# Side-chain swaps in a nanobody against a DUF296 protein

The starting design was a 114-residue nanobody, set against a DUF296 domain-containing protein from the bacterial candidate phyla. All structures and binding effects described here came from computer modelling, with nothing measured. Numbering runs sequentially along each chain, without an antibody scheme.

Target sequence: MLKARSGNYLVVRFQDGEALPQGLLELGIRAGAILGGVGMLRDLVLAYWNGEEYVRAPVEEPVELISFQGNFGEREGEIVAHVHAAVAKEGGAALGGHLVEATVHNTAEVIILELPGISMERRPEPSGLAGLYPKETG

Starting nanobody: QVQLVETGGGLVQPGGSLRLSCTASGFTLSEYGVTWYRQAPGKQRELVAVIRAIKNRTNYTDSVRGRFTISRDNTKNMVYLQMNSLKPEDTAVYYCNVDLGDSWGQGTQVTVSS

Predicted starting complex, target first:
């Protein structure tokens, strides 16, 4: 991956063949926002929470990355990247959901805002999901 | 609820090998990405190796690349971590988890000591 930083802004270009969300986790960001991303993905798994379980949607072919957003936090001291993506297939049909895994196809270009003054803790909830509990540090 | 069980840890000399196993009750591991983590005393749990749901693609943290191999045996519903050329710094409790999992097993202790 290639990176550049200006203040709390980080621009990351993930190169062909890099894995997501692992490449995001390698950034070491414990509190932050993914402001957006563009590029292409392949070998992608999206997921939808139906109230009881995640319904998984695999997409093996290369797709255009048309929306890429989320946040960084911590759950039990571990970095979590909570990311939703929308992608477009050849011919323009789009689908989206919770990003489980993907391989970068050609490029993925992501803008991140780091939030060092905010704790982004994830906690389990009765829904079966991990909820975000933000608070000021200090 | 997903329940994962780690086995195969032990005491080994530097340069030795171990094979860790990850299994689950009540569901099929082949449908999930599986990650091995480790946690040394007083340290944060860190990612070691990943095997993905699609095409069994693998990734490794730099400190284990070339020494550790993650693999999957779908006929046994198991994921393995083959650890070769073990070093004292590999000493930790090793855990596996699935890509949407929300709980941890007890782990398996690996101790590398002369």
């Amino acid at each position: 991956m290639l990176k550049a930083r200006s203040g709390n802004y980080l621009v990351v270009r993930f190169q062909d063949g890099e894995a997501l969300p692992q490449g995001l986790l390698e950034l070491g960001i414990r509190a932050g926002a993914i402001l957006g991303g563009v590029g292409m993905l392949r070998d992608l798994v999206l997921a939808y929470w139906n109230g009881e379980e995640y319904v998984r949607a695999p997409v093996e072919e290369p797709v255009e990355l048309i929306s890429f957003q989320g946040n960084f936090g911590e759950r039990e001291g571990e970095i979590v990247a909570h990311v939703h993506a929308a992608v477009a297939k050849e011919g323009g049909a789009a689908l989206g959901g919770h990003l489980v895994e993907a391989t970068v196809h050609n490029t993925a270009e992501v803008i991140i805002l780091e939030l060092p003054g905010i704790s982004m803790e994830r906690r389990p909830e009765p829904s079966g999901l991990a909820g975000l509990y933000p608070k000021e540090t200090g | 609820q997903v329940q994962l069980v780690e086995t195969g840890g032990g005491l080994v000399q530097p340069g030795g090998s171990l094979r860790l196993s990850c299994t689950a009750s009540g569901f099929t591991l082949s449908e999930y990405g599986v990650t091995w983590y480790r946690q040394a005393p007083g340290k944060q749990r860190e990612l070691v190796a990943v095997i993905r749901a699609i095409k069994n693609r693998t990734n490794y943290t730099d400190s284990v690349r070339g020494r550790f191999t993650i693999s999957r045996d779908n006929t046994k519903n198991m994921v393995y971590l083959q650890m070769n050329s073990l070093k004292p710094e590999d000493t930790a409790v090793y855990y596996c988890n699935v890509d949407l999992g929300d709980s941890w097993g007890q782990g398996t202790q690996v101790t590398v000591s002369s």

The nanobody sat with CDR2 against the target's strands and neighboring loops. Its I54 lay on target D43, L44, V45, P58 and E60, and the backbone of A53 and I54 hydrogen-bonded to target E101. Its R52 formed a salt bridge with E101, while K55 and R57 paired with target D43. From CDR3, D99 paired with target R56, and L100 rested on target Y54 and V100. Framework residues reached the target's Q22, R30 and E78.

## E to M at position 31, I to F at position 54

Our calculations indicated that these swaps strongly disfavored complex formation relative to the starting design. In CDR1, E31 had hydrogen-bonded to target R56 through its backbone, which methionine could also offer. Phenylalanine may have been too bulky for the I54 site, but no reliable pose emerged to show it.

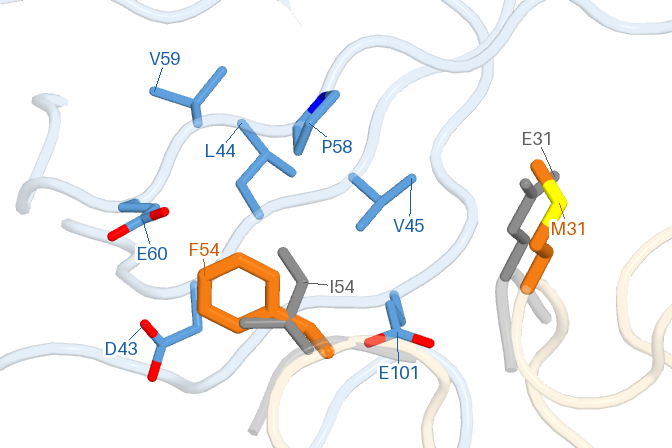
The swaps I to F at 54 and E to M at 31 near target D43, V45, P58 and E101, with old side chains gray, new ones orange and target residues blue. The close-ups each come from a single predicted structure, whose polar contacts are dashed; the discussion ignores those that don't recur across predictions.

## A to N at position 53, I to V at position 54, D to R at position 99

Predicted engagement of the target waned sharply, and the model could not place this variant with confidence. Valine shortened the side chain at the center of CDR2, asparagine enlarged its neighbor, and arginine put a positive charge where D99 had paired with target R56. Any of these could have been responsible.

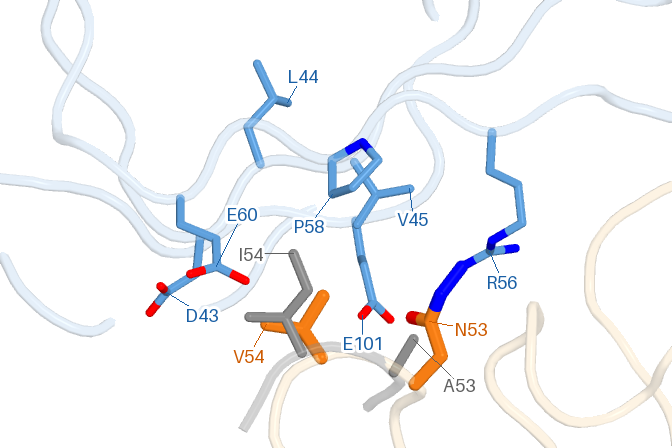
The swaps I to V at 54 and A to N at 53, with target D43, V45, R56 and E101.

## R to V at position 52, I to Y at position 54

This mutant was expected to bind far less avidly than the starting design. Valine could not reproduce the salt bridge from R52 to target E101, and tyrosine brought a large ring to the I54 site. Without a dependable pose, the two effects could not be separated.

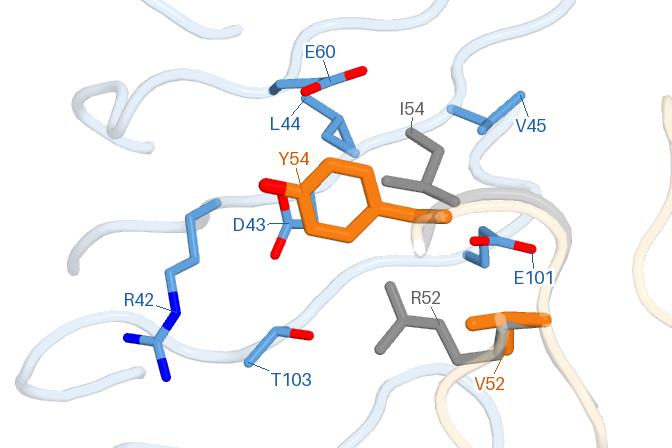
The swaps I to Y at 54 and R to V at 52, laid onto the earlier design's pose near target D43, V45, E101 and T103.

## E to D at position 31, R to L at position 52, L to I at position 100

Our calculations indicated that this trio favored complex formation, and it became the best design so far. L52 simply rested on target E101, giving up the arginine's salt bridge and its hydrogen bonds to D43, A102 and T103. D31 kept the backbone bond to target R56, I100 left target Y54 and V100 and only grazed R56, and the binder's R57 settled against target T103.

With so much contact lost, the gain had no obvious explanation. It did suggest that the polar network around R52 was dispensable.

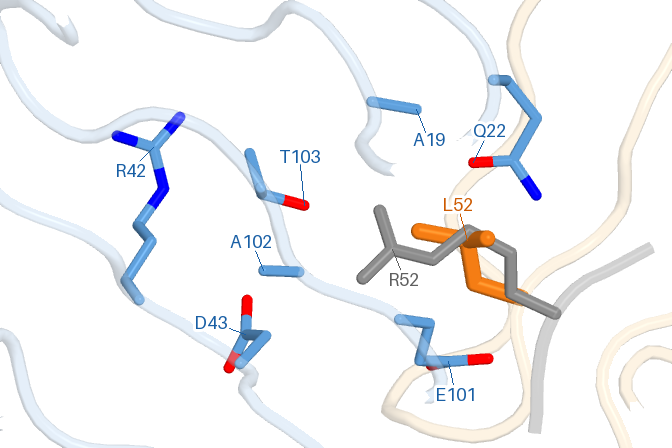
The swap R to L at 52, with target D43, E101, A102 and T103.

## G to R at position 33, K to R at position 55

Computed engagement fell far below that of the best design so far. R33 in CDR1 reached target P21, hydrogen-bonded to the V100 backbone and paired with E101, while R55 kept the bridge to target D43 and added one to E60. However, the binder's R57 lost its bridge to D43, and L47 left target Q22. I would infer that fitting in the arginines disturbed their neighbors at a cost the new bridges did not repay.

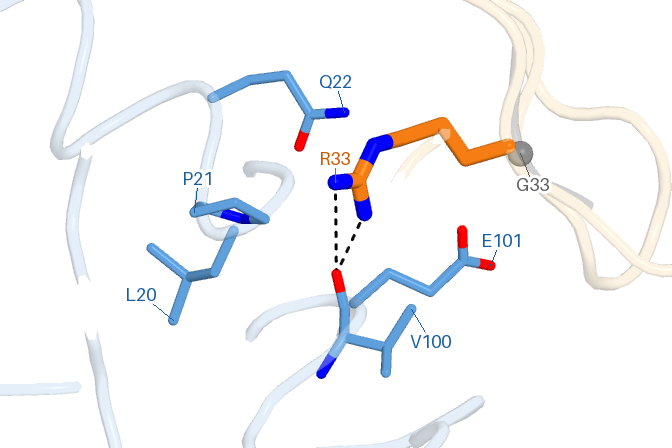
The swap G to R at 33, with target P21, V100 and E101.

## A to E at position 53, I to K at position 100

The model predicted much less avid binding and found no convincing pose. The backbone of A53 had bonded to target E101, and I100 had lain close to target R56. Each swap therefore risked putting like charges together.

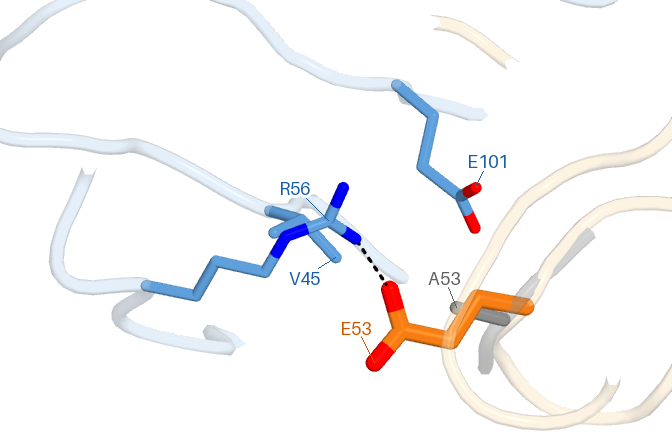
The swap A to E at 53, with target V45, R56 and E101.

## I to L at position 54, D to Q at position 99

Our calculations indicated that this pair disfavored the complex. L54 kept the backbone bond to target E101 and most of the packing, but lost touch with E60. Q99 held no lasting contact, giving up the bridge to target R56 and the packing on V100. That seemed the likelier cost, and new bonds from the binder's K55 to target E60 and from N59 to target G17 did not compensate.

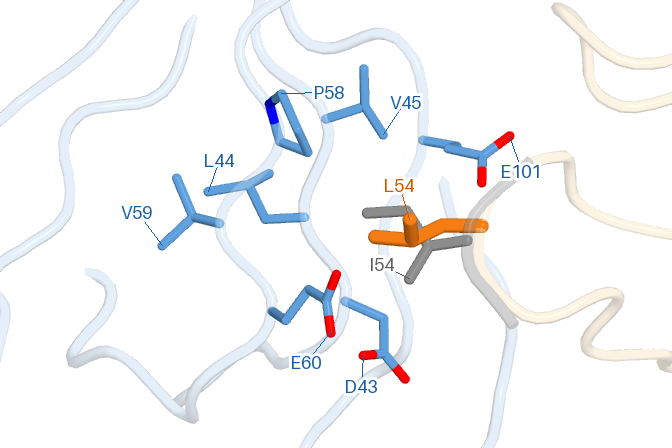
The swap I to L at 54, with target D43, V45, P58, E60 and E101.

## R to K at position 57, D to T at position 99

Modelled engagement waned with this variant. K57 moved from target D43 and T103 to G17, where it hydrogen-bonded to the backbone. T99 still touched target V100, now joined by the binder's I100, but had no charge to offer R56. Both swaps removed a salt bridge, so either could account for the decline.

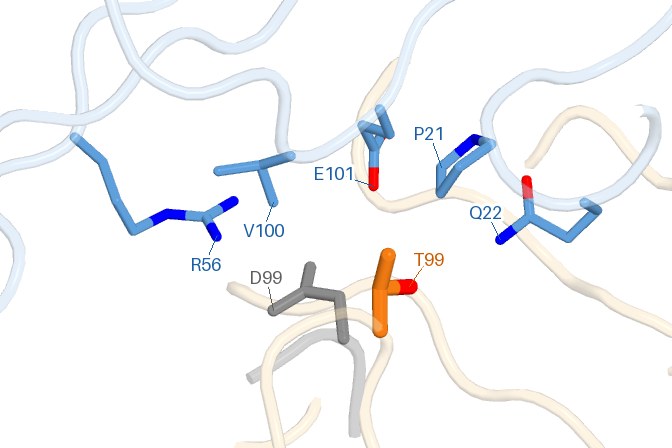
The swap D to T at 99, with target R56, V100 and E101.

## T to N at position 35, N to M at position 59

This mutant was predicted to bind more avidly than the best design so far, and both swaps were carried forward. In CDR2, N59 had by now only skimmed target G17, E18 and A19, whereas M59 lay against Q22 and E26. In CDR1, T35 had brushed target Q22, and N35 made no stable contact.

The framework shifted too: Y37 replaced R45 in packing on target E78 and hydrogen-bonded to it, while L47 moved from target Q22 to L25. A nonpolar side chain covering the helix at Q22 was a plausible source of the gain, though it was not tested alone.

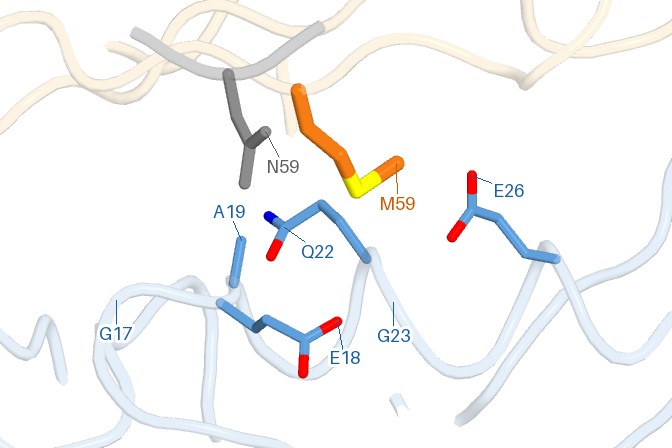
The swap N to M at 59, with target A19, Q22 and E26.

## R to Y at position 57, D to G at position 99

Our calculations indicated that these swaps heavily disfavored the complex, leaving no trustworthy pose. R57 had paired with target D43 and hydrogen-bonded to T103, and D99 had paired with target R56. Neither replacement carried a charge, and glycine may also have loosened CDR3.

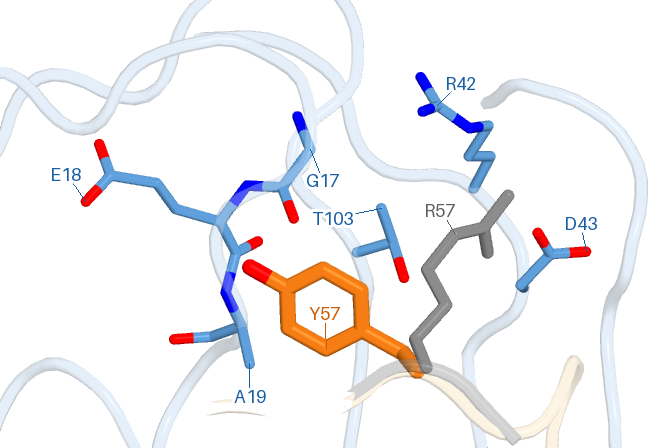
The swap R to Y at 57, laid onto the earlier design's pose near target R42, D43 and T103.

## D to E at position 31, L to N at position 52, G to S at position 101

Predicted engagement persisted essentially unchanged, and these swaps were not kept. E31 made the same backbone bond to target R56, N52 lay on target E101 as leucine had, and the binder's S101 was as uninvolved as the glycine. The binder's R57 and M59 gained contact with target A19, while several framework contacts slipped. Position 52 could evidently accept a polar side chain of similar size.

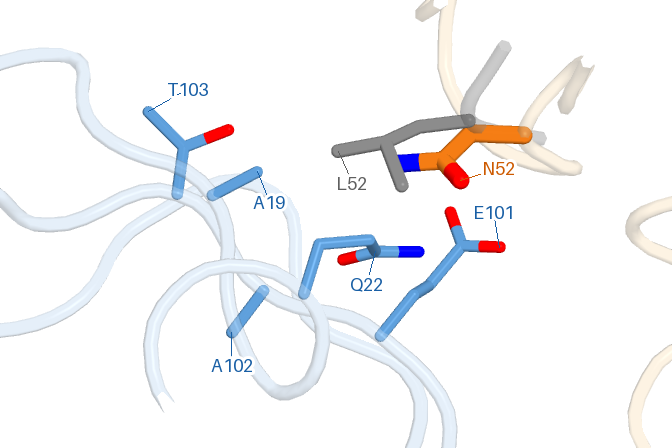
The swap L to N at 52, with target A19, Q22 and E101.

## L to F at position 52, M to I at position 59

This mutant was expected to bind more avidly, and it took over as the best design so far. Where leucine had touched only target E101, F52 also covered A19 and Q22. I59 traded target E26 for A19 while staying on Q22. In the framework, R45 regained its bridge to target E78 as Y37 let go.

The two new side chains thus converged on one patch. Burying the methyl group of A19 and the aliphatic part of Q22 probably helped, though the credit belonged to the pair.

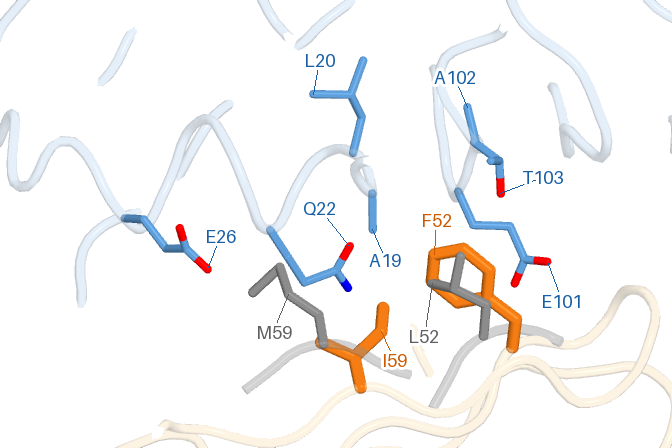
The swaps L to F at 52 and M to I at 59, with target A19, Q22, E26 and E101.

## F to G at position 52, I to N at position 59, D to F at position 102

Our calculations indicated that this combination greatly disfavored binding, and its placement was uncertain. The first two swaps stripped away the nonpolar cover over target A19 and Q22, a likely cost. In CDR3, D102 had bonded to target R75 through its backbone, so the effect of phenylalanine was harder to judge.

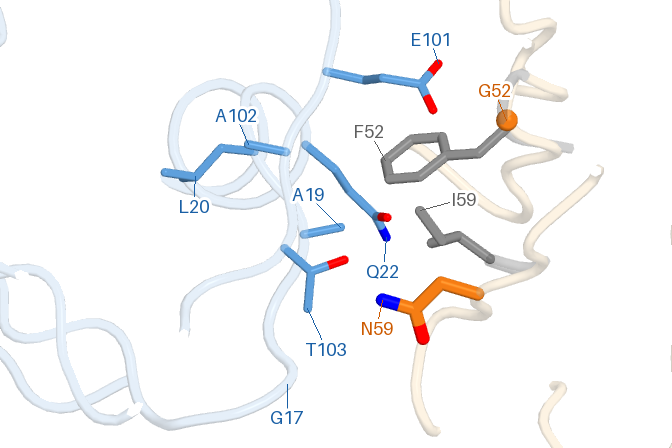
The swaps F to G at 52 and I to N at 59, with target A19, Q22 and E101.

## D to S at position 31, R to S at position 57, D to G at position 102

Computed engagement dropped steeply, with no credible pose. R57 had stretched across target A19, hydrogen-bonding to the G17 backbone and T103, a span presumably beyond serine. The two aspartates had bonded to target R56 and R75 through their backbones, but their charges may also have suited those arginines.

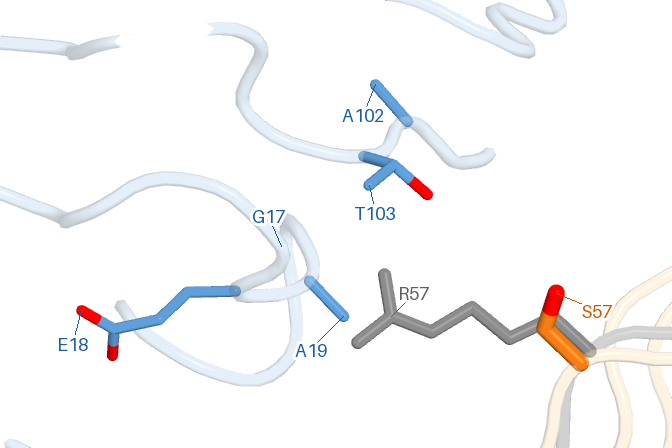
The swap R to S at 57, with target G17, A19 and T103.

## Y to P at position 32, D to Y at position 99

This mutant was predicted to bind far less avidly. In CDR1, Y32 had leaned on target R56, which proline scarcely reached, and the neighboring D31 lost its backbone bond to the same arginine. Y99 kept contact with target V100 but gave up the bridge to R56, and the binder's R45 lost its bridge to target E78. Weakening every hold on R56 at once probably explained much of the loss.

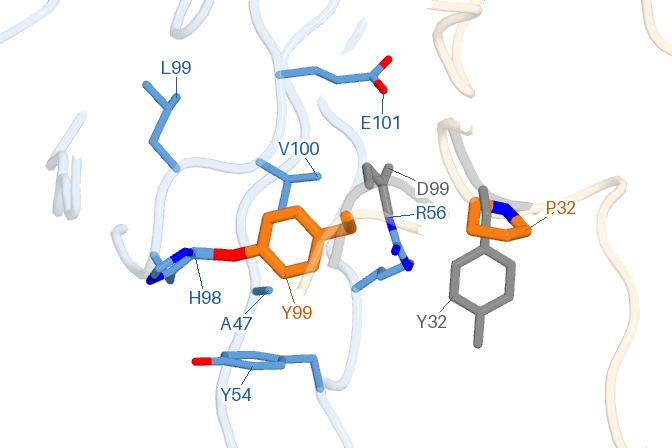
The swaps D to Y at 99 and Y to P at 32, with target Y54, R56 and V100.

## A to S at position 53, D to L at position 99

Our calculations indicated that this pair strongly disfavored complex formation, and no well-defined pose resulted. Serine added only a hydroxyl beside the backbone bond to target E101, though space there may have been tight. Leucine might have suited target V100 but could not pair with R56.

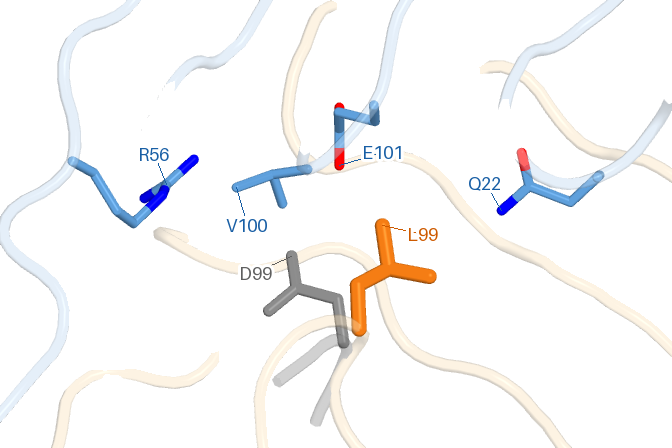
The swap D to L at 99, with target R56, V100 and E101.

## Y to W at position 32, R to E at position 57

Modelled engagement waned markedly. W32 spread from target R56 onto V45, Y54 and V100, but the binder's D99 lost its bridge to R56 and I54 left target L44. E57 kept none of the arginine's contacts with target G17, A19 and T103. The larger ring may have displaced D99, and the glutamate was probably ill-suited to this acidic neighborhood.

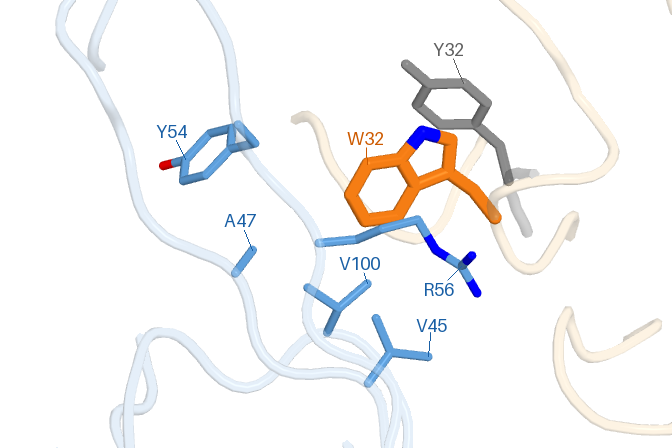
The swap Y to W at 32, with target V45, Y54, R56 and V100.

## What the target wants from a binder

The best design overall came from the twelfth step, with a confidently modelled interface and predicted binding far better than the start. It carried E to D at position 31, T to N at 35, R to F at 52, N to I at 59 and L to I at 100.

Final nanobody: QVQLVETGGGLVQPGGSLRLSCTASGFTLSDYGVNWYRQAPGKQRELVAVIFAIKNRTIYTDSVRGRFTISRDNTKNMVYLQMNSLKPEDTAVYYCNVDIGDSWGQGTQVTVSS

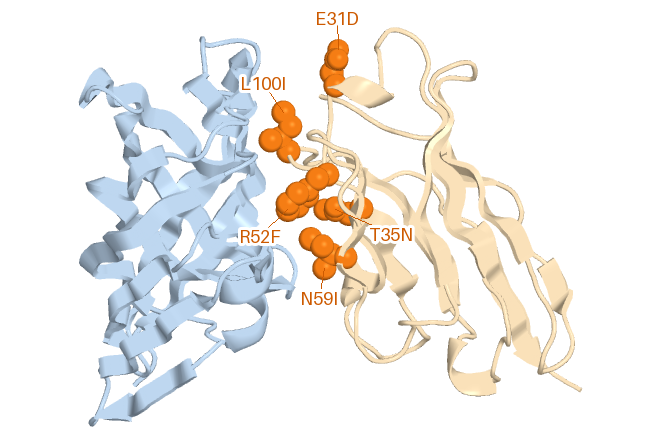
The whole final complex, with the target pale blue, the binder pale orange and side chains that differ from the start as orange spheres.

Because swaps always came in groups, the preferences at single positions remained inferences. The predictions favored nonpolar cover over target A19 and Q22, best supplied by F52 with I59. They favored a small A53 and a branched I54, whose backbones bonded to target E101 while the isoleucine filled the site around V45 and P58. On either side of the nearby acidic strand and loop residues, K55 paired with target D43, and the long, positive R57 linked target G17 and T103.

Around target R56, the predictions favored an acidic D99 for the salt bridge, Y32 for packing, and aspartate or glutamate at 31. The binder's I100 on target Y54 and V100, D102 at target R75, and R45 pairing with target E76 and E78 completed the interface.

Every variant that replaced A53, I54, R57 or D99 was predicted to bind worse, so the calculations argued for leaving these alone. They also argued against adding bulk or salt bridges at the expense of existing contacts.